Researcher: The target is a C-type lectin domain-containing protein from Mytilus.

Target sequence: MYKIFLVLSILTTVAEARCHTDWVVWRNTCFLFSTVQETWINAELHCRALHAALLEISDAETNTFVKDHLKSRDGVTNTVYFIGATDIAKEGDWEWNGSKTLLDFTDWGSGQPDHLNHTENCLALQGHTGGFQWHDYPCQGRHRFICAAER

Starting minibinder: NERREREIERALEMIDELIDRVFDRLVERMDDGDDDEENRYLAMMIEELYGLKRRIRNDGEFNPLVLPVLEDELERYQ

Predicted complex (target, then binder):
Amino acid sequence: MYKIFLVLSILTTVAEARCHTDWVVWRNTCFLFSTVQETWINAELHCRALHAALLEISDAETNTFVKDHLKSRDGVTNTVYFIGATDIAKEGDWEWNGSKTLLDFTDWGSGQPDHLNHTENCLALQGHTGGFQWHDYPCQGRHRFICAAER
Amino acid sequence: NERREREIERALEMIDELIDRVFDRLVERMDDGDDDEENRYLAMMIEELYGLKRRIRNDGEFNPLVLPVLEDELERYQ
């Protein structure tokens, strides 16, 4: 008799998708802020191995949450985090890798993207005195990264 | 011309799909506990596919003989 209530309670809890241990929950999304550093492609692979993808930021509210979380986590530092956009395929045409859509919302830092040497084709969040802003970075550099999964 | 542009668009779509399929295969192998030469080959293939996409879109270097190669690879990674 009481076992059916316990089973239903457990099933209800399991049916609500929860984020993995050490992931951050915000609205309908789970976020992993990595402590390891990888090239952009290996960062994407890492996220996919966890059934996620590199973060795509399509609105100001998500961007603010991410930047505030990074500031609380790392303080005001020059830390760099890859997210899921590149202009690898066409210089200057920035696309979210997972959705294959051109960037609409952006938060480029002053003078960014600067396309120095035409080899900075990956999007990253970089810490500055004013907080984190969007910069272009070499895809072969090794940096931290942010994974996201919808529950 | 329109034919060439259609071939380029088809190639780019096949490259995008193939990248996703190779990522999925690599994740599947890692989940199975594989850590071997095939995994390194698949990782290299992903980088080459991004490079091919850039050569086509950015550099204007399209060879239509790439199409049957992409078709064969897509079938291999169903």

Modeller: Every structure and effect on binding here is a computational prediction, not a measurement.

Researcher: How would you classify the binder swap N58H?

Modeller: Affinity-reducing, by prediction. Histidine keeps the backbone contact with target A89 and rests against K90 and E91, but loses asparagine's hydrogen bond to the E91 backbone, which may be the cost. Binder R54 also loses its bond to the target D87 backbone.

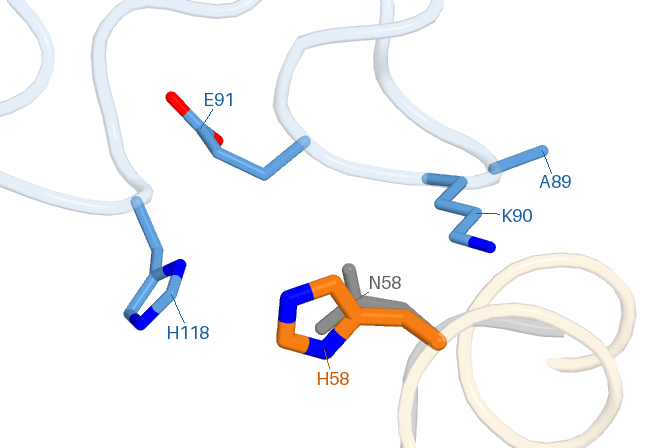
N58H near target A89, K90 and E91, with the old side chain gray, the new one orange and target residues blue. In every panel, a dashed line is a polar contact in that particular model; the text goes by what most predictions agree on, which may be fewer bonds.

Researcher: Is E47Q likely to harm binding?

Modeller: No, likely neutral. Glutamine lies against target I41 as glutamate does, so the charge seems dispensable. Binder R54 again loses its bond to target D87, apparently at little cost. The starting design remains the running best.

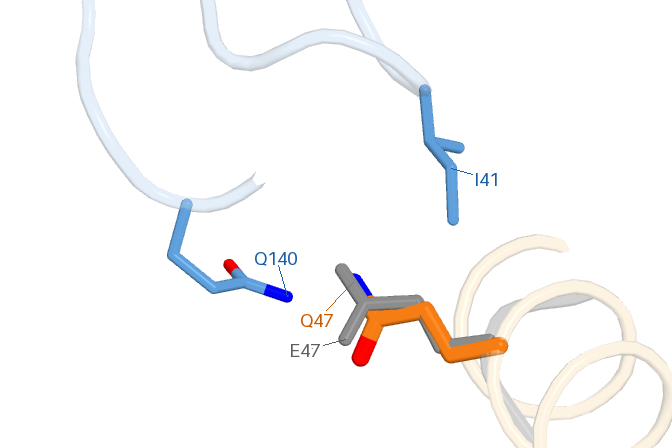
E47Q near target I41 and Q140.

Researcher: With M30R and Y50F, would the binder hold on more firmly?

Modeller: No, it is predicted to hold much less firmly. In the first helix, methionine covers target L45, while charged arginine only grazes L45 and N42. In the second, phenylalanine keeps target I88 but trades I41 and a hydrogen bond to N97 for W40. Binder D16 also nears the like-charged target E95. This candidate alone cannot apportion the blame.

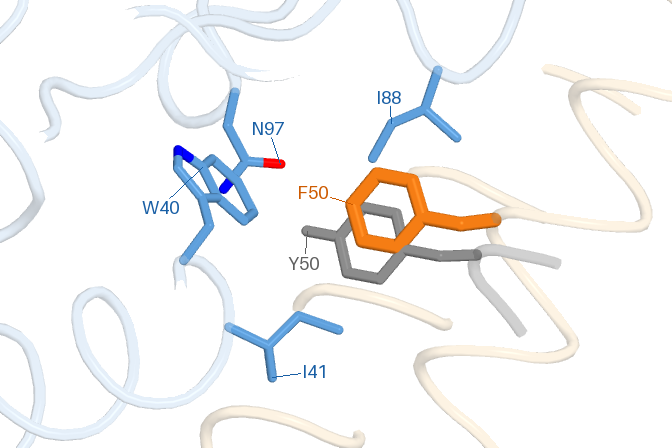
Y50F near target W40, I41, I88 and N97.

Researcher: What is the expected outcome of E47I?

Modeller: Likely impaired. Isoleucine hardly reaches target I41, which glutamate and glutamine both contact. Its shorter, branched shape may fit poorly, despite offering a hydrophobic partner.

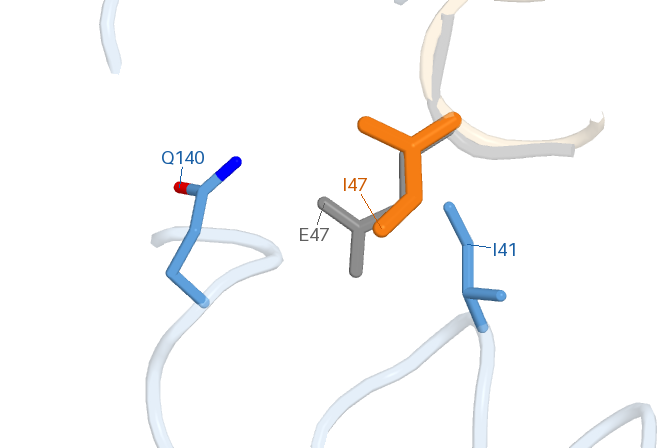
E47I near target I41 and Q140.

Researcher: How would the binder fare with Y50F alone?

Modeller: Likely on par with the running best. Removing the hydroxyl ends the hydrogen bond to target N97, but the ring keeps I41 and I88 and adds W40. That points to M30R, alone or in combination, as the cause of the earlier large drop.

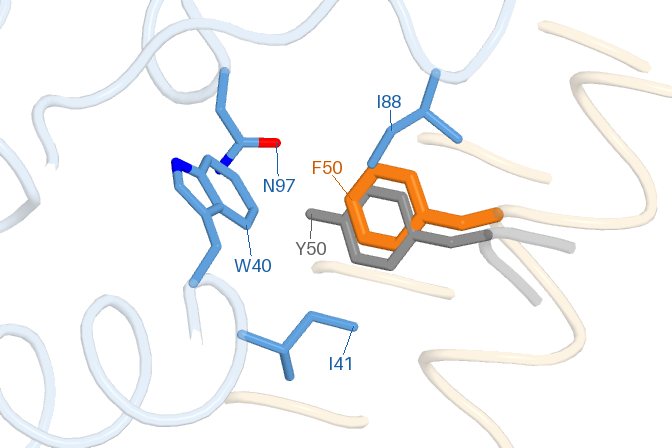
Y50F near target W40, I41, I88 and N97.

Researcher: How would you classify R54E with R57K?

Modeller: Strongly affinity-reducing, by prediction, with no reliable binding mode left. Both arginines face an acidic target loop. Binder R54 bonds to the backbone of target D87 and I88 and pairs with E91, while binder R57 pairs with target D93 and E95. Glutamate probably meets repulsion there, and lysine offers fewer hydrogen bonds, but the swaps cannot be separated.

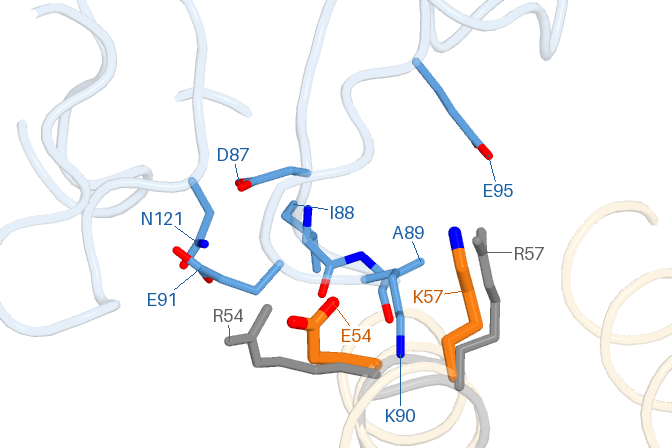
R54E and R57K laid onto the earlier design's pose, near target D87, I88, E91 and E95.

Researcher: Are D31Q and R54I likely to be harmful?

Modeller: Yes, likely very harmful, and the binder's placement becomes uncertain. Binder D31 only brushes target A49 and H51, so I suspect R54I, since isoleucine can supply neither arginine's hydrogen bonds nor its salt bridge.

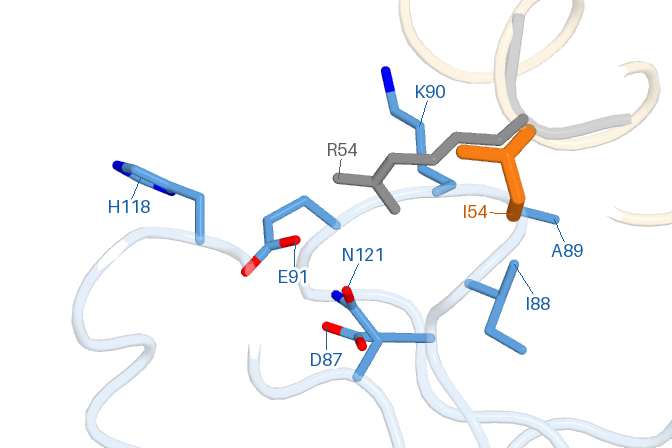
R54I laid onto the earlier design's pose, near target D87, I88 and E91.

Researcher: Would D16N with D34E give a firmer hold?

Modeller: Yes, a firmer one is predicted, and this candidate becomes the running best. The contacts do not explain it. Binder position 16 leans on target K100 before and after, and position 34, in a loop, has no lasting target contact.

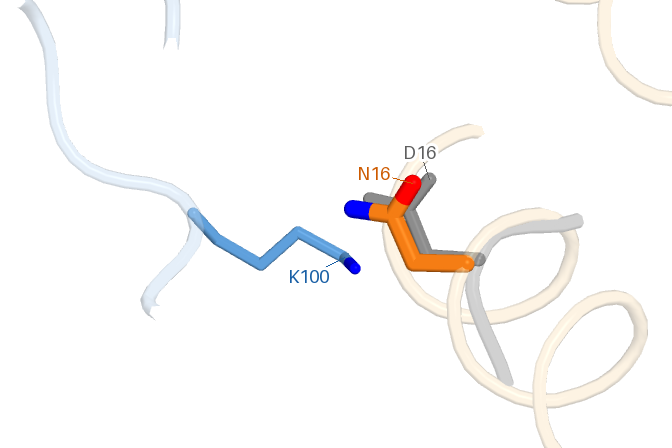
D16N beside target K100.

Researcher: What do you expect from R57E?

Modeller: Likely severely impaired, with no dependable docking. Arginine lies along target A89 and K90 and forms salt bridges with D93 and E95. Glutamate would face those acids with a like charge, so this single swap suggests the positive charge matters.

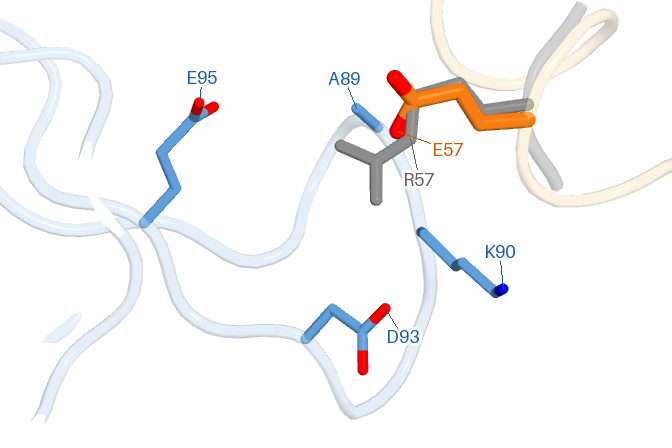
R57E near target A89, K90, D93 and E95.

Researcher: How would the binder fare with F23W and R54M?

Modeller: Likely far worse, with no trustworthy placement. Binder F23 nestles among I41, E44, L45 and R48 on a target helix, where tryptophan may be too bulky. Methionine has much of arginine's length but lacks its charge and hydrogen-bond donors. Either swap could be responsible.

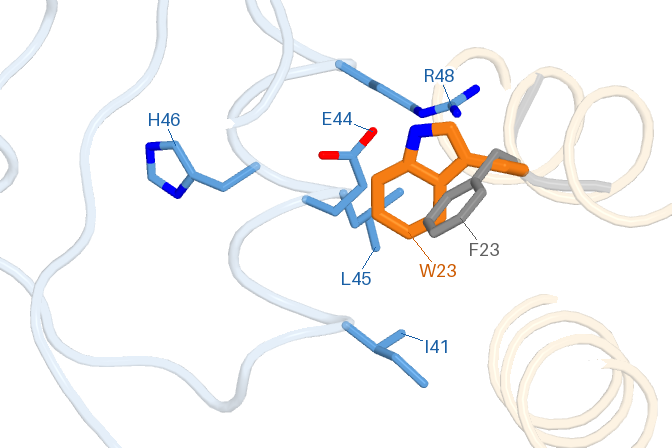
F23W laid onto the earlier design's pose, near target I41, E44, L45 and R48.

Researcher: How would you classify N16Q with R54Q?

Modeller: Strongly affinity-reducing, by prediction, and again the complex is uncertain. N16Q lengthens the side chain beside target K100. R54Q keeps polarity but gives up reach and the charge that pairs with target E91. Replacing R54 is the common thread in several such losses, though always alongside another swap.

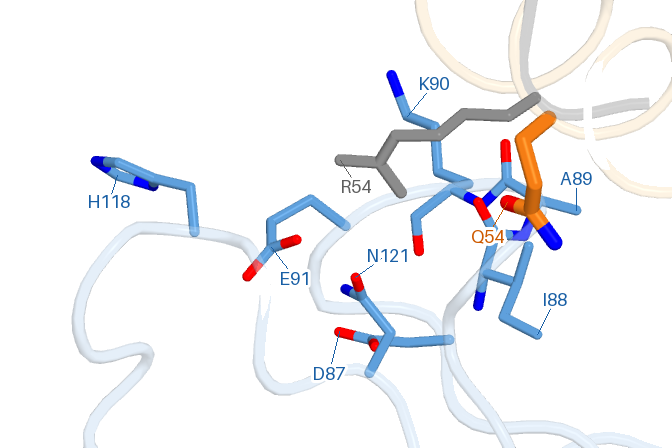
R54Q laid onto the earlier design's pose, near target D87, I88 and E91.

Researcher: Is V27A likely to harm binding?

Modeller: No, likely beneficial, and it joins the running best. Valine touches target R48 and A49, while alanine touches only R48. Binder D20 gains a backbone hydrogen bond with target R48, and binder K53 a salt bridge with target E95. The smaller residue may let the helices settle better, although binder Y50 loses target W40 and I41, and R54 its bond to target D87.

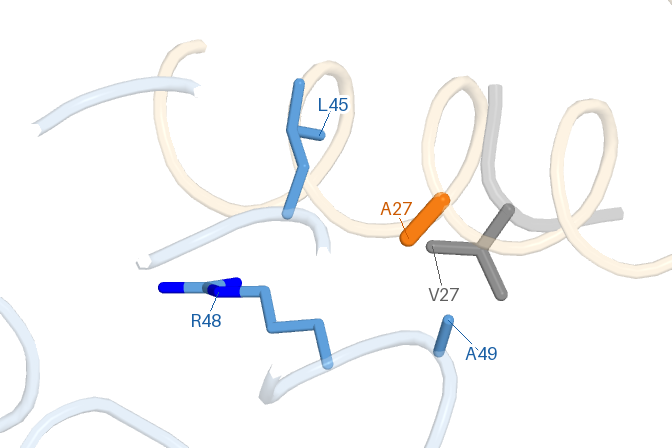
V27A near target L45, R48 and A49.

Researcher: Would A43Y with N58Q hold the target more firmly?

Modeller: Yes, more firmly in the model, and both are carried forward. Alanine makes no stable contact, whereas tyrosine reaches the hydrophobic target I41 and L45. Glutamine preserves asparagine's contact with target K90 and hydrogen bond to the E91 backbone. The new packing is a plausible cause, but neither swap is isolated.

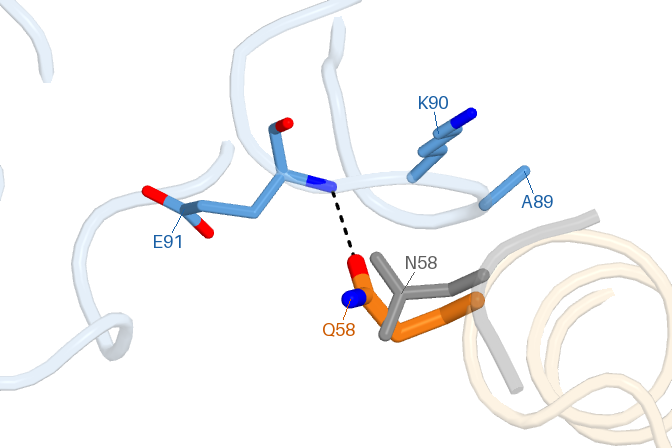
N58Q near target A89, K90 and E91.

Researcher: What do you expect from Y50F on this background?

Modeller: Likely comparable to the running best, which keeps tyrosine. The ring stays on target I88, and contact with W40 seems to offset the lost hydrogen bond to N97.

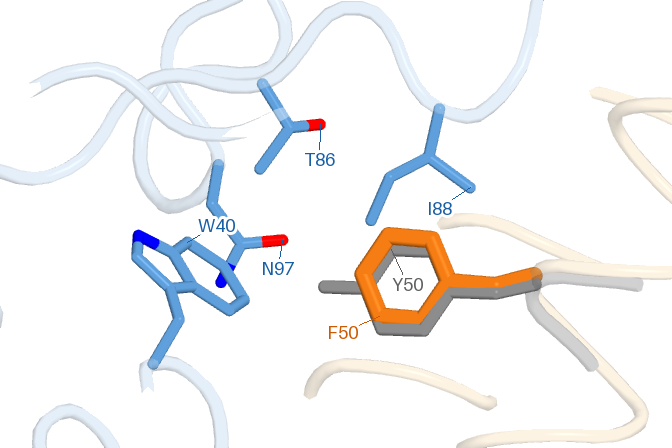
Y50F near target W40, I88 and N97.

Researcher: How would the binder fare with A27V?

Modeller: Likely worse. Both residues now touch target R48 and A49, but with valine, binder D20 loses its backbone hydrogen bond with R48 and binder M30 leaves target L45. The extra bulk seems to disturb neighbouring contacts.

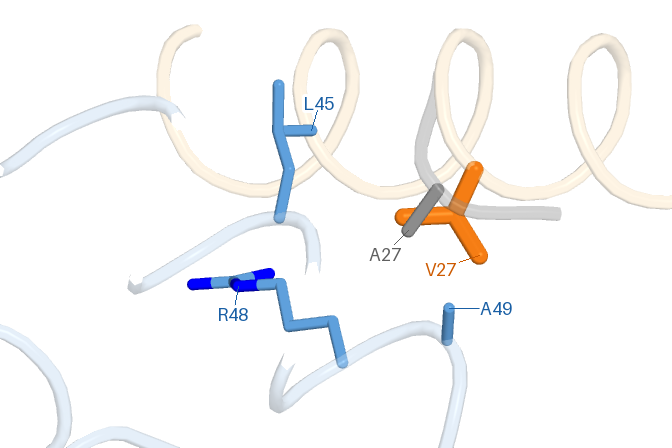
A27V near target L45, R48 and A49.

Researcher: How would you classify D31Y with K53F?

Modeller: Strongly affinity-reducing, by prediction. Tyrosine firms up a glancing contact with target A49. Phenylalanine stays on target A89 but cannot form lysine's salt bridge with E95. Binder D20, A27 and R57 also lose contacts with target K100, A49 and A89, respectively. Either the lost charge or the added bulk could be responsible.

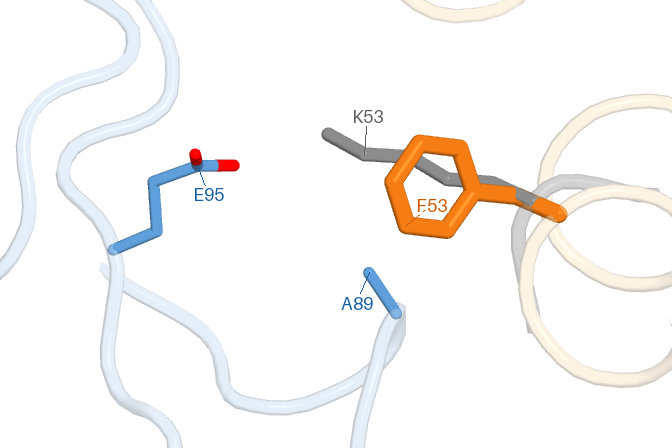
K53F near target A89 and E95.

Researcher: Are E47F and Y50F together likely to be harmful?

Modeller: No, likely neutral, so neither is kept. F47 rests on target I41, which glutamate now only skims, and F50 again exchanges target N97 for W40. Binder Y43 gains a hydrogen bond to target N42, and binder A27 reaches target L45, yet the extra contacts bring no predicted benefit.

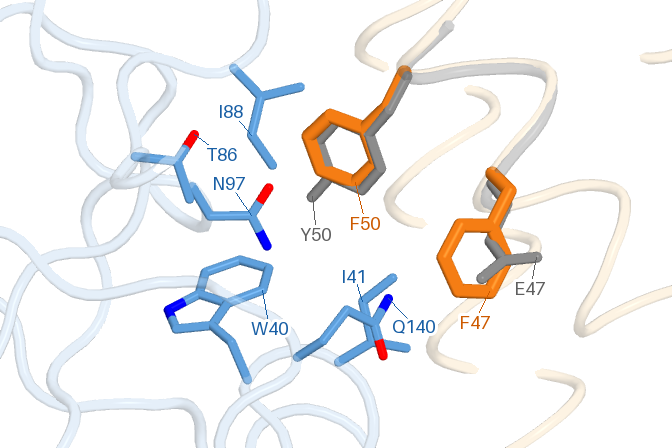
E47F and Y50F near target W40, I41, I88 and N97.

Researcher: Would F23L with Y43A give a firmer hold?

Modeller: No, a weaker one is predicted. Leucine touches the same target residues as phenylalanine, though with less surface, while alanine gives up tyrosine's packing on target I41 and L45. Binder A27 and D31 pick up target L45 and A49, apparently without compensating. This fits a useful role for Y43, but F23L may contribute.

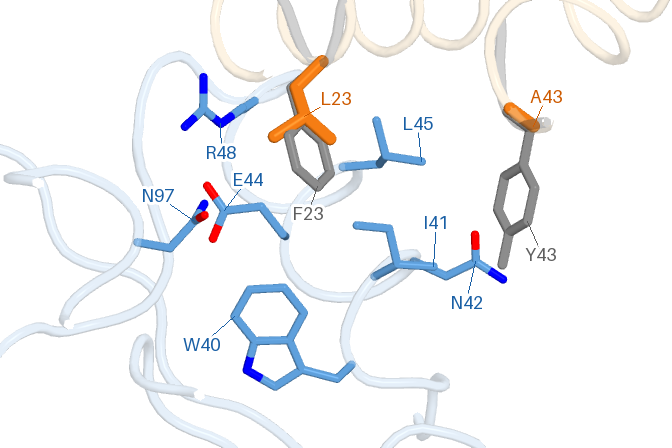
F23L and Y43A near target I41, E44, L45 and R48.

Researcher: What is the expected outcome of D20K with K53A?

Modeller: Likely severely impaired, with no credible binding mode. Binder D20 forms salt bridges with target R48 and K100, where lysine would sit among like charges. K53A removes the salt bridge to target E95. Both plausibly hurt, in unknown shares.

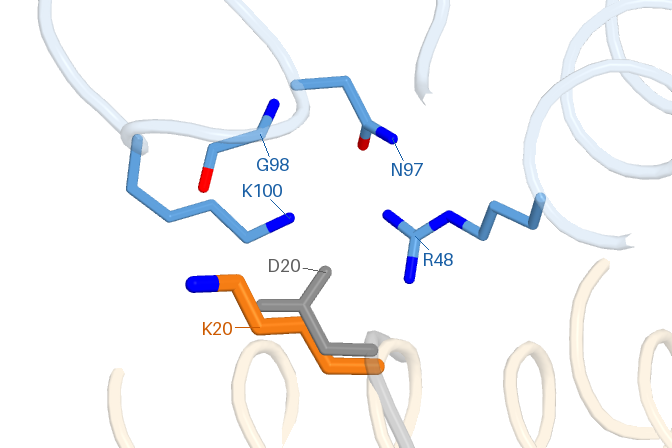
D20K laid onto the earlier design's pose, near target R48 and K100.

Researcher: Which design comes out best overall?

Modeller: The one carrying D16N, V27A, D34E, A43Y and N58Q. It is predicted to bind far better than the start, with a confidently modelled interface.

Final sequence: NERREREIERALEMINELIDRVFDRLAERMDDGEDDEENRYLYMMIEELYGLKRRIRQDGEFNPLVLPVLEDELERYQ

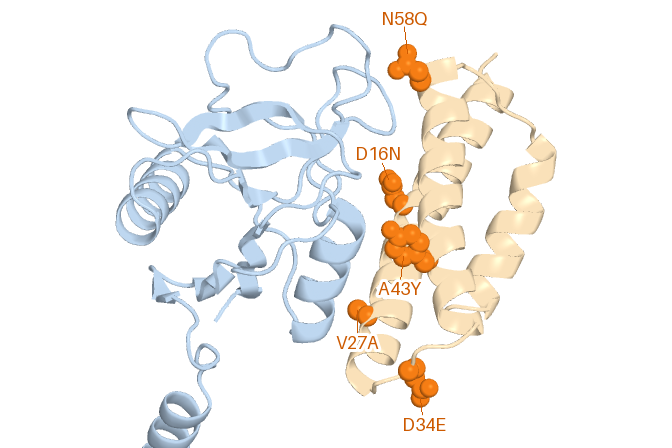
The final complex, with the target pale blue, the binder pale orange and side chains that differ from the start as orange spheres.

Researcher: What does this target want from a binder?

Modeller: The predictions favor hydrophobic cover for target I41 and L45, supplied by binder F23, L26, M30 and Y43, with a small alanine at position 27. Binder position 50 takes tyrosine or phenylalanine against target I88.

Around that core, they favor complementary charges. Binder D20 and D24 meet target R48, with D20 also reaching K100. Binder K53 and R57 face target E95 and D93, while binder R54 and the amide at 58 hydrogen-bond to the backbone of the same loop.

On the binder, they argue against reversing R57's charge, valine at 27, isoleucine at 47 and histidine at 58. Less certainly, since these swaps come only in pairs, they discourage replacing R54, K53 or D20, or putting arginine at 30.